Target, the bacterial ribosome maturation factor RimM: MQLEDCFYFGKVIKTHGIKGEISIRIDADEPAAYKQLEFILLEINKKLIPFFIQSLKLNGNKAYVKLQDIETVEKAAEMATLDIYLPIEFLPKLTGNKFYFHEVPGYKVVDEISGLIGKIEKVLEYPSQSIFQIFKNEKEILIPIQDEVIIKVDRRSKTIYIKAPDGLIDLYLNS

Starting design, a minibinder of 65 residues: QYPWRNKKPPGMLTVPEGLEIVKKVKKKLKKILSKKYFKKADKAINDIFKEAARNGELYKMRELL

Computed backbone of the complex, before any changes:
Amino acid sequence: MQLEDCFYFGKVIKTHGIKGEISIRIDADEPAAYKQLEFILLEINKKLIPFFIQSLKLNGNKAYVKLQDIETVEKAAEMATLDIYLPIEFLPKLTGNKFYFHEVPGYKVVDEISGLIGKIEKVLEYPSQSIFQIFKNEKEILIPIQDEVIIKVDRRSKTIYIKAPDGLIDLYLNS
Amino acid sequence: QYPWRNKKPPGMLTVPEGLEIVKKVKKKLKKILSKKYFKKADKAINDIFKEAARNGELYKMRELL
């Protein structure tokens, strides 16, 4: 299992109880979607190691987890502070105009006025907002990700339809 | 990993906000400069905006006002 095929899920915080349970913090969106989780990947020495779940008790963004074959507080303590990953296919399916940033590289972008403006190279994430980095040949166009801009996400055709802020696309094309 | 997070720090600018600054500056310069020199200023302002957007530095656009 390669790191590129996984997403960051959260972190092991500390031991829980005396029978080898751990408490974890879930940093992924919508923790409730993971009530039936069968395993986690722990990053140990830059490798993702699977640990199977016997039980999980979810409470908000925290959970108490019993891992198979982890039966003592001493073994559970070795897991404290480890980062938790899951395979990308474990992400809940998103519908409508919601999407994961990792799913959109390669998508075509079609503006309601300008038509096809290129394909998404990646999402640039900044504290102020996230941005589609789009290329058509060697021309870069940066489009802000926000509700007013995203019109439709078509996963079958890998196309995002947008209404760009007035004059933004012209700024990139006419320079 | 989920889009549309509302965590804008104070003093930061979004792309639409930076674009409004660009429009204001160009409007003022168009009244002052000849067509030839406005064309040069227009390109320079666009280049500043593009670099600032690419680098997450749109707060720098305030210096144009």
């Amino acid at each position: 299992m390669q790191l590129e095929d996984c997403f960051y899920f959260g972190k092991v915080i500390k031991t829980h109880g005396i029978k080898g349970e751990i408490s974890i913090r879930i940093d992924a969106d919508e923790p409730a979607a993971y009530k039936q989780l069968e395993f986690i990947l722990l990053e140990i020495n830059k490798k993702l190691i699977p640990f199977f779940i016997q039980s999980l008790k979810l409470n908000g963004n925290k959970a108490y987890v019993k891992l198979q074959d982890i039966e003592t507080v001493e073994k559970a303590a070795e897991m404290a502070t480890l980062d938790i990953y899951l395979p990308i296919e474990f992400l809940p399916k998103l519908t409508g105009n919601k999407f994961y940033f990792h799913e959109v590289p390669g998508y075509k972008v079609v503006d309601e006025i300008s038509g096809l403006i290129g394909k998404i190279e990646k999402v640039l994430e900044y504290p102020s907002q996230s941005i589609f980095q789009i290329f058509k040949n060697e021309k870069e166009i940066l489009i802000p990700i926000q509700d007013e801009v995203i019109i439709k996400v078509d996963r079958r055709s890998k196309t995002i339809y947008i209404k760009a802020p007035d004059g933004l696309i012209d700024l990139y094309l006419n320079s | 990993q989920y889009p549309w997070r509302n965590k804008k720090p104070p003093g930061m600018l979004t792309v639409p906000e930076g674009l409004e600054i660009v429009k204001k500056v160009k409007k003022k310069l168009k009244k002052i400069l000849s067509k030839k020199y406005f064309k040069k200023a227009d390109k320079a302002i666009n280049d500043i905006f593009k670099e600032a957007a690419r680098n997450g530095e749109l707060y720098k656009m305030r210096e144009l006002l």

The site on RimM has a hydrophobic patch formed by Ile131, Leu142 and Pro144 on strands and Leu168, Leu171 and Tyr172 on a helix. Beside it lie Glu140 and the turn from Tyr126 to Gln129. The binder sets two helices against this region, while its N-terminal loop reaches toward the target's Asp29, Lys98, Phe99 and Phe101. Every structure and outcome described here is computed, and none has been measured.

## Design 1: R5H

The starting design is the first baseline. Its Arg5, in the N-terminal loop, only grazes the target's Asp29. With histidine in its place, predicted affinity is essentially unchanged. His5 makes no lasting contact with RimM, which suggests that the arginine's charge contributes little despite the nearby acid.

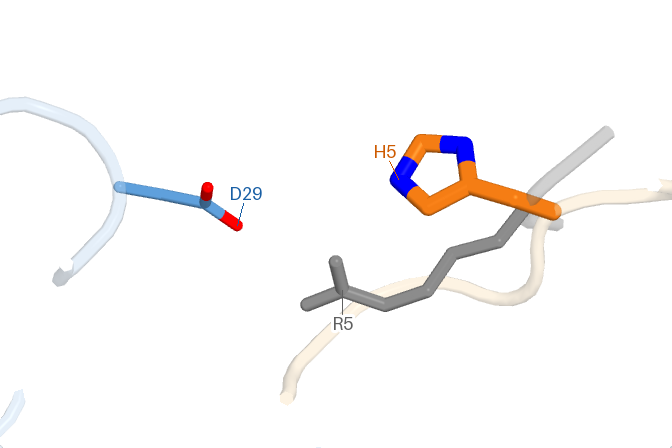
R5H beside the target's Asp29, with the old side chain in gray, the new one in orange and target residues in blue. Dashes in these pictures mark polar contacts in a single prediction; the text counts only contacts that most of the models share.

## Design 2: K7Y

Lys7, in the same binder loop, brushes the target's Pro127. The tyrosine variant comes out level with the baseline in the prediction. Tyr7 skims RimM's Pro127 and Ser128 without settling against either, so the ring probably buries too little surface to matter.

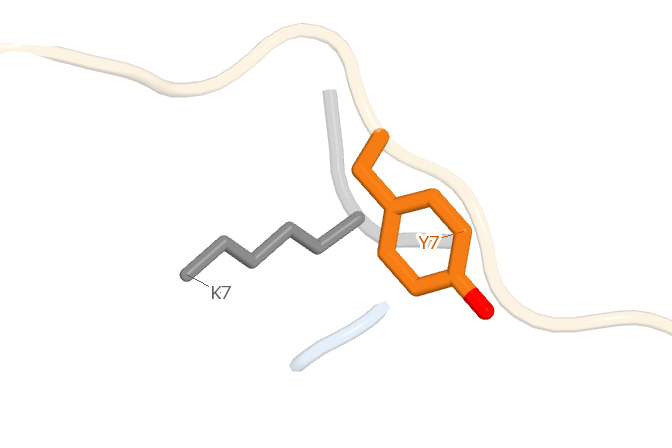
K7Y, with no target residue near enough to be drawn.

## Design 3: K50E

On the binder's second helix, Lys50 lies against the target's Leu171 and Tyr172 and hydrogen-bonds to Ser175. This edit reverses its charge. The predicted effect is strongly negative, and the binder can no longer be placed reliably. Glutamate has a shorter hydrocarbon stem to lay on those side chains, and its charge may be unwelcome near RimM's Glu140.

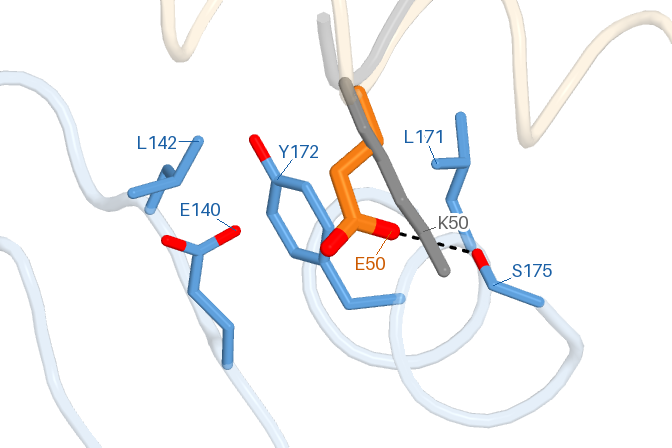
K50E with the target's Glu140, Leu142, Leu171, Tyr172 and Ser175.

## Design 4: L19Q

Leu19, on the binder's first helix, rests on the target's Leu168. With glutamine here, the design is expected to be a weaker binder. Its position on RimM becomes uncertain, so new contacts cannot be read. A polar amide is presumably a poor partner for a leucine, since it gives up water without gaining a hydrogen bond.

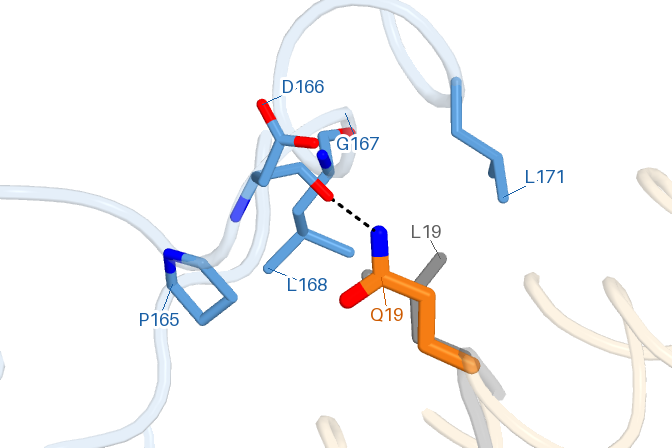
L19Q with the target's Pro165, Asp166, Gly167, Leu168 and Leu171.

## Design 5: F49I

The ring of Phe49, on the binder's second helix, spans the target's Leu168, Leu171 and Tyr172. Changing it to isoleucine puts the design far behind in the prediction, with no dependable binding arrangement. Hydrophobicity alone is evidently insufficient: the shorter, branched side chain probably cannot cover the surface that the flat ring does.

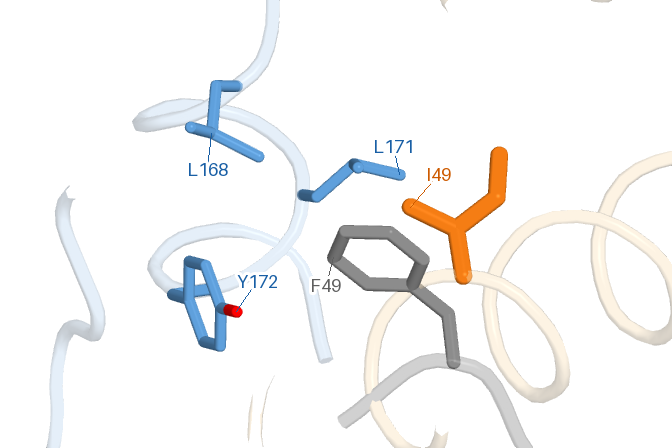
F49I with the target's Leu168, Leu171 and Tyr172.

## Design 6: Q1L/R54N

The binder's Gln1 has only glancing contact with the target's Phe7, Tyr8, Asp29, Leu91 and Tyr100. Arg54, on the second helix, forms a salt bridge with RimM's Glu140 and a backbone hydrogen bond with Tyr126. Predicted affinity is much lower for the pair, and the modelled complex is unreliable. Loss of the salt bridge is the likelier cause, asparagine being short and neutral, but the edits are not tested separately.

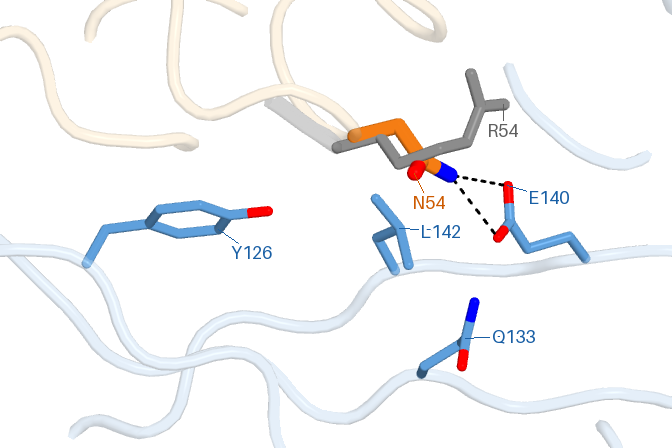
R54N with the target's Tyr126, Gln133, Glu140 and Leu142.

## Design 7: V15I/I32E

Both edits fall on the binder's first helix. Val15 contacts the target's Gln129, Ile131, Pro144 and Leu168 and makes a backbone hydrogen bond to Gln129, whereas Ile32 has no regular contact with RimM. This design comes out far ahead in the prediction and becomes the baseline, carrying both edits forward.

Ile15 keeps the hydrogen bond, and its packing shifts from Gln129 to the target's Leu142, so the extra carbon plausibly fills the hydrophobic patch better. Glu32 stays off the interface but could help the lysine-rich helix through its charge. How the gain divides between them is unknown.

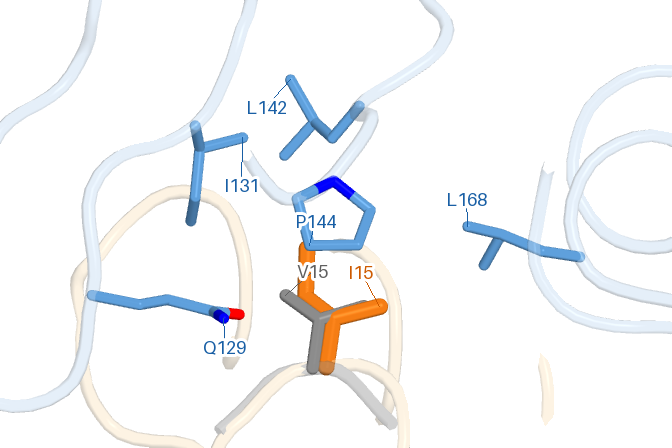
V15I with the target's Gln129, Ile131, Leu142, Pro144 and Leu168.

## Design 8: Y2E/T14H

In the new baseline, the binder's Tyr2 has no consistent partner on RimM, while Thr14, just before the first helix, leans on the target's Gln129. Together the edits have a large negative predicted effect, leaving the binder's placement unresolved. Glu2 might be repelled by the target's Asp29 and Glu30, or the bulkier His14 might disturb the start of the helix.

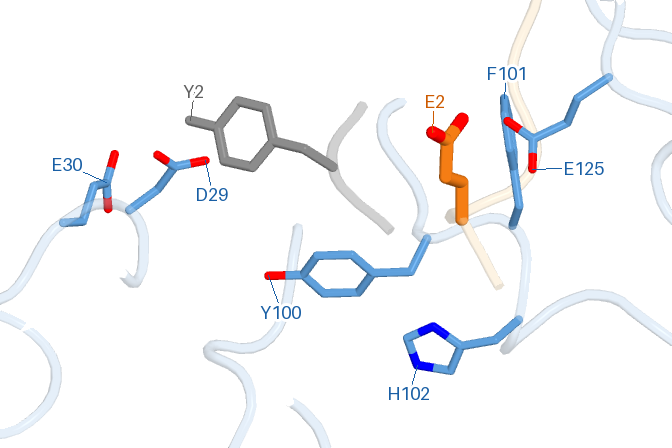
Y2E, laid onto the baseline pose, with the target's Asp29, Glu30, Tyr100, Phe101, His102 and Glu125.

## Design 9: L19F/V22F

On the binder's first helix, Leu19 meets the target's Leu168, and Val22 just reaches Leu171. With both enlarged to phenylalanine, the design comes out behind in the prediction. Phe19 now touches RimM's Gly167, Leu168 and Leu171, and Phe22 presses on Leu171. However, the binder's Lys23 loses its hydrogen bond to the target's Asp166 backbone, and Phe49 parts from Tyr172. The added bulk seems to gain local contact by displacing its neighbors.

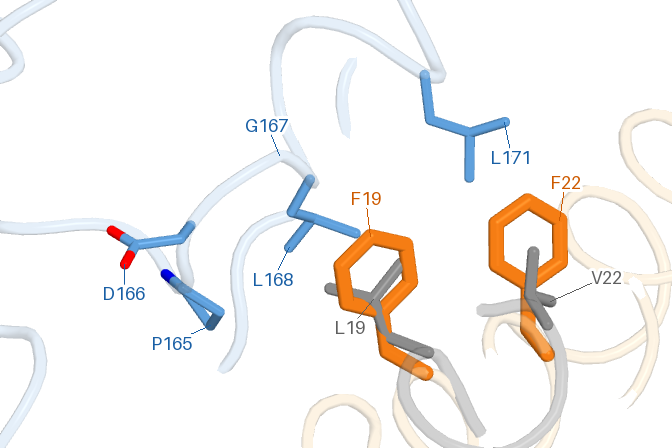
L19F/V22F with the target's Pro165, Asp166, Gly167, Leu168 and Leu171.

## Design 10: N46E/K50Y

Asn46 and Lys50 sit a turn apart on the binder's second helix. Both touch the target's Leu171, and Lys50 also touches Tyr172. The edited design is expected to be a far weaker binder, and no trustworthy complex emerges. As with K50E, removing the flexible, positive lysine may be the problem, though a new charge at position 46 beside Leu171 could also be costly.

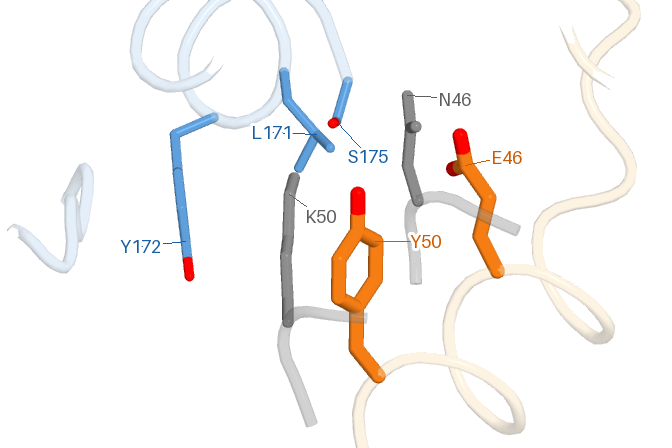
N46E/K50Y, laid onto the baseline pose, with the target's Leu171, Tyr172 and Ser175.

## Design 11: Y2F/R54M

These edits take the hydroxyl from the binder's Tyr2, which has no settled contact, and the charge from Arg54, which pairs with the target's Glu140. Predicted affinity is far lower, and the binding arrangement is in doubt. Methionine keeps much of arginine's length but cannot form a salt bridge. Taken with design 6, this points to the charge at position 54, although each case includes a second edit.

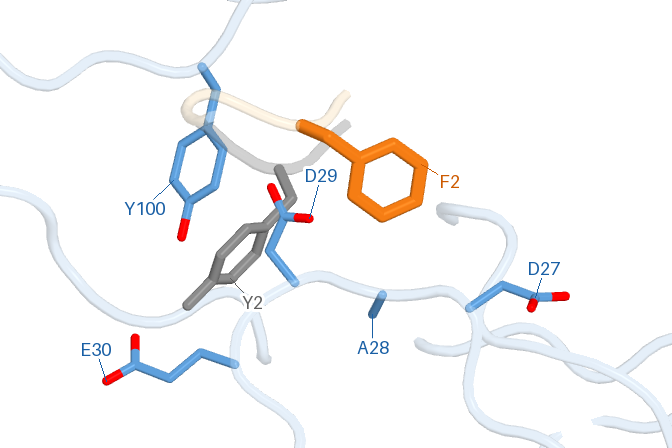
Y2F with the target's Asp27, Ala28, Asp29, Glu30 and Tyr100.

## Design 12: I15M

The binder's Ile15 nestles among the target's Ile131, Leu142, Pro144 and Leu168, with its backbone bonded to Gln129. For methionine, the predicted effect is neutral, and isoleucine stays. Met15 preserves all these contacts and extends to RimM's Tyr172. The patch appears to accept either shape, with the longer reach perhaps offset by the cost of ordering a flexible chain.

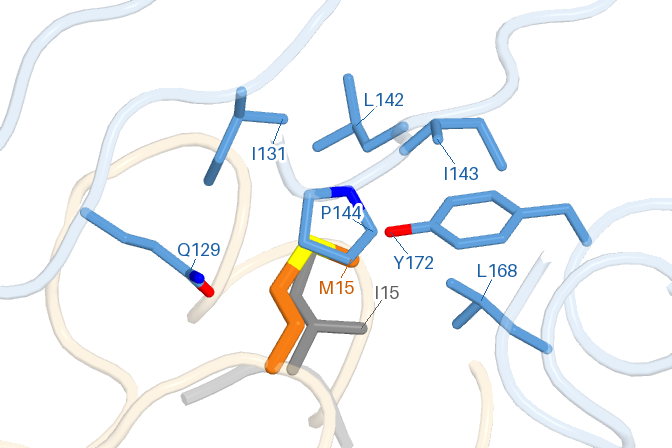
I15M with the target's Gln129, Ile131, Leu142, Ile143, Pro144, Leu168 and Tyr172.

## Design 13: R54K

Here the binder's Arg54, partner to the target's Glu140 and Tyr126, changes alone to lysine. The design comes out neither ahead nor behind in the prediction, so the baseline keeps arginine. Lys54 reproduces both the salt bridge and the backbone hydrogen bond. What matters is apparently a positive charge on a long side chain, whichever group carries it.

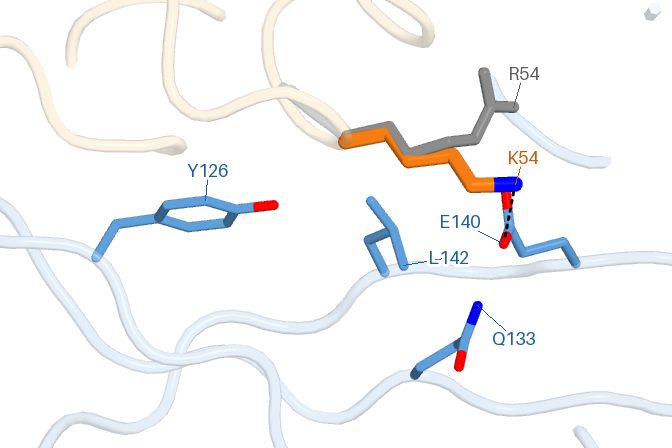
R54K with the target's Tyr126, Gln133, Glu140 and Leu142.

## Design 14: L19E

This edit puts an acid in place of the binder's Leu19, against the target's Leu168. The predicted effect is sharply negative, and the binder finds no well-defined position. Burying a carboxylate should cost more than burying the amide of L19Q, and RimM's nearby Asp166 may add repulsion.

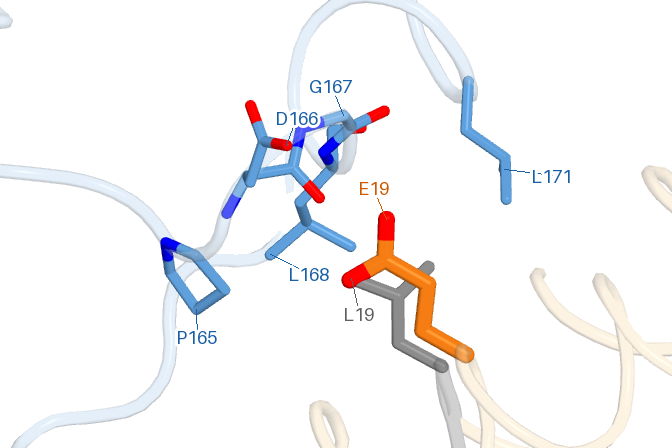
L19E with the target's Pro165, Asp166, Gly167, Leu168 and Leu171.

## Design 15: Q1M/W4R

In the binder's N-terminal loop, Gln1 brushes the target's Phe7, and Trp4 lies against Phe99, Phe101 and Ile145. The design falls well behind the baseline in the prediction.

Met1 finds RimM's Leu94, but Arg4 holds on to nothing, and the binder shifts. Its first helix picks up contacts with the target's Tyr126, Gln129 and Pro144, while Lys8, Pro9 and Thr14 lose theirs along the Pro127 to Gln129 turn. The tryptophan probably anchors the loop in a way that a charged side chain cannot, though Met1 may share responsibility.

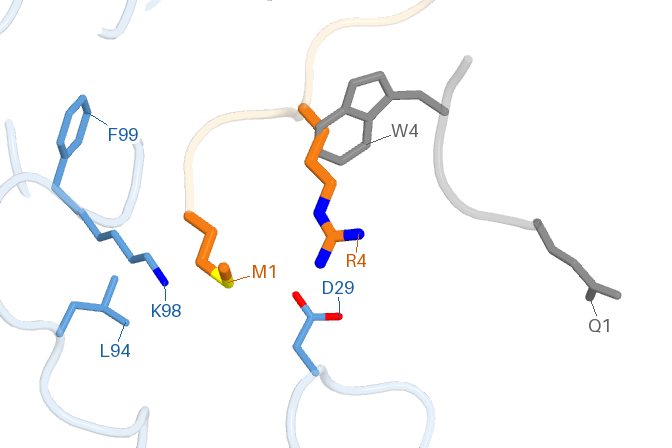
Q1M/W4R, with the old binder laid onto the new pose, and the target's Asp29, Leu94, Lys98 and Phe99.

## Design 16: P3L

Pro3, in the binder's N-terminal loop, makes only slight contact with the target's Phe99 and Tyr100. With leucine here, predicted affinity is higher, and the edit joins the baseline.

Leu3 itself merely grazes the target's Asp29. The gains are next door, where Gln1 now lies against RimM's Phe101 and forms a backbone-to-backbone hydrogen bond with it, and Tyr2 meets Tyr100. Removing the proline ring likely frees the backbone to fit this aromatic stretch.

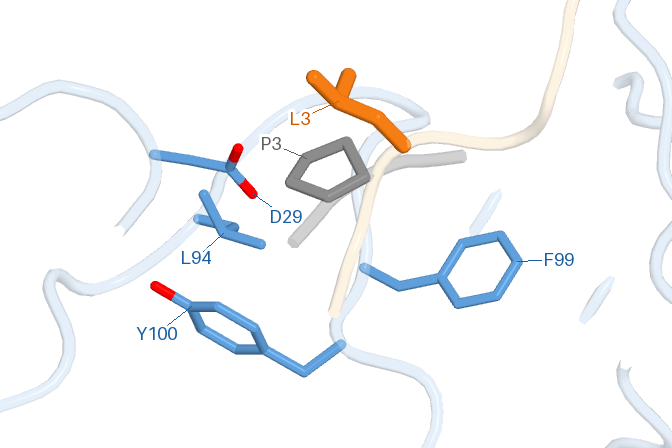
P3L with the target's Asp29, Leu94, Phe99 and Tyr100.

## Design 17: K8A

The binder's Lys8, further along the loop, touches the target's Ser128. Trimming it to alanine leaves predicted affinity about where it was, and the edit is not kept. Ala8 still touches Ser128, so the lysine's charged end seems dispensable. Elsewhere, the binder's Asn6 gains hydrogen bonds to RimM's Asp147 while Tyr2 leaves Phe99, changes that may roughly cancel.

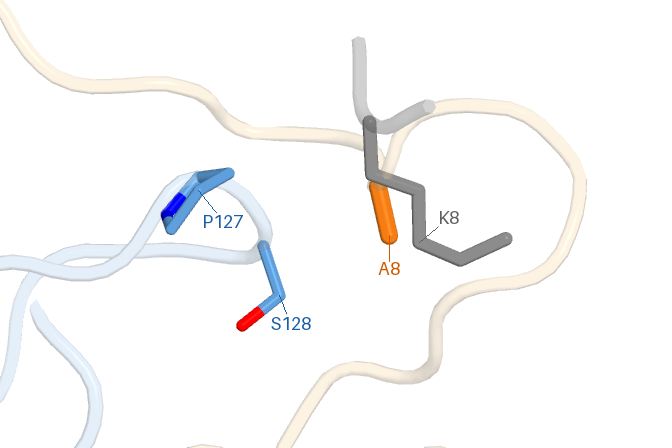
K8A with the target's Pro127 and Ser128.

## Design 18: K50E/G56V

The binder's Lys50 lies along the target's Leu171 and Tyr172 and bonds to Ser175, while Gly56, in a loop after the second helix, passes lightly by Tyr126. This design is expected to bind much more weakly and has no credible placement on RimM. K50E alone had a similar effect in design 3 and could account for the result, so little can be concluded about Val56.

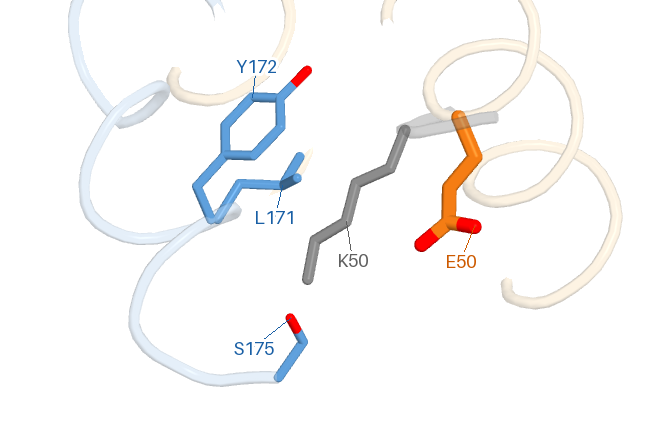
K50E, laid onto the baseline pose, with the target's Leu171, Tyr172 and Ser175.

## What RimM asks of a binder

The best design overall is design 16, which carries P3L/V15I/I32E. Its interface is modelled with confidence, and its predicted affinity is far higher than that of the starting design.

Final sequence: QYLWRNKKPPGMLTIPEGLEIVKKVKKKLKKELSKKYFKKADKAINDIFKEAARNGELYKMRELL

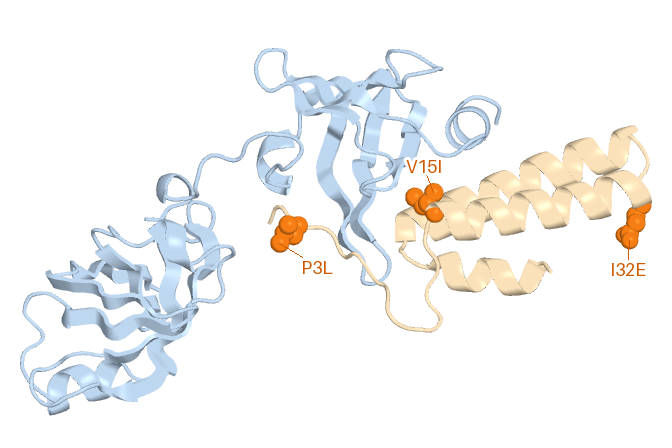
The final complex, with RimM in pale blue, the binder in pale orange and the side chains that differ from the start as orange spheres.

The predictions favor a closely fitted hydrophobic center. Binder position 15 suits isoleucine or methionine against the target's Ile131, Leu142, Pro144 and Leu168, with a backbone hydrogen bond to Gln129. Position 19 does best with leucine on RimM's Leu168, and position 49 with phenylalanine across Leu168, Leu171 and Tyr172.

At the rim, they favor long, positive side chains: lysine at binder position 50, over the target's Leu171 and Tyr172, and arginine or lysine at 54, paired with Glu140. In the N-terminal loop, they favor keeping Trp4 against RimM's Phe99, Phe101 and Ile145, and leucine over proline at position 3. Binder positions 5, 7 and 8 tolerate the edits tried.

The changes to avoid, by the same predictions, are a polar or acidic residue at 19, paired aromatic bulk at 19 and 22, a smaller branched residue at 49 and an acid at 50. Neutralizing position 54 and putting a charge at position 4 also look unfavorable, though both inferences rest on paired edits.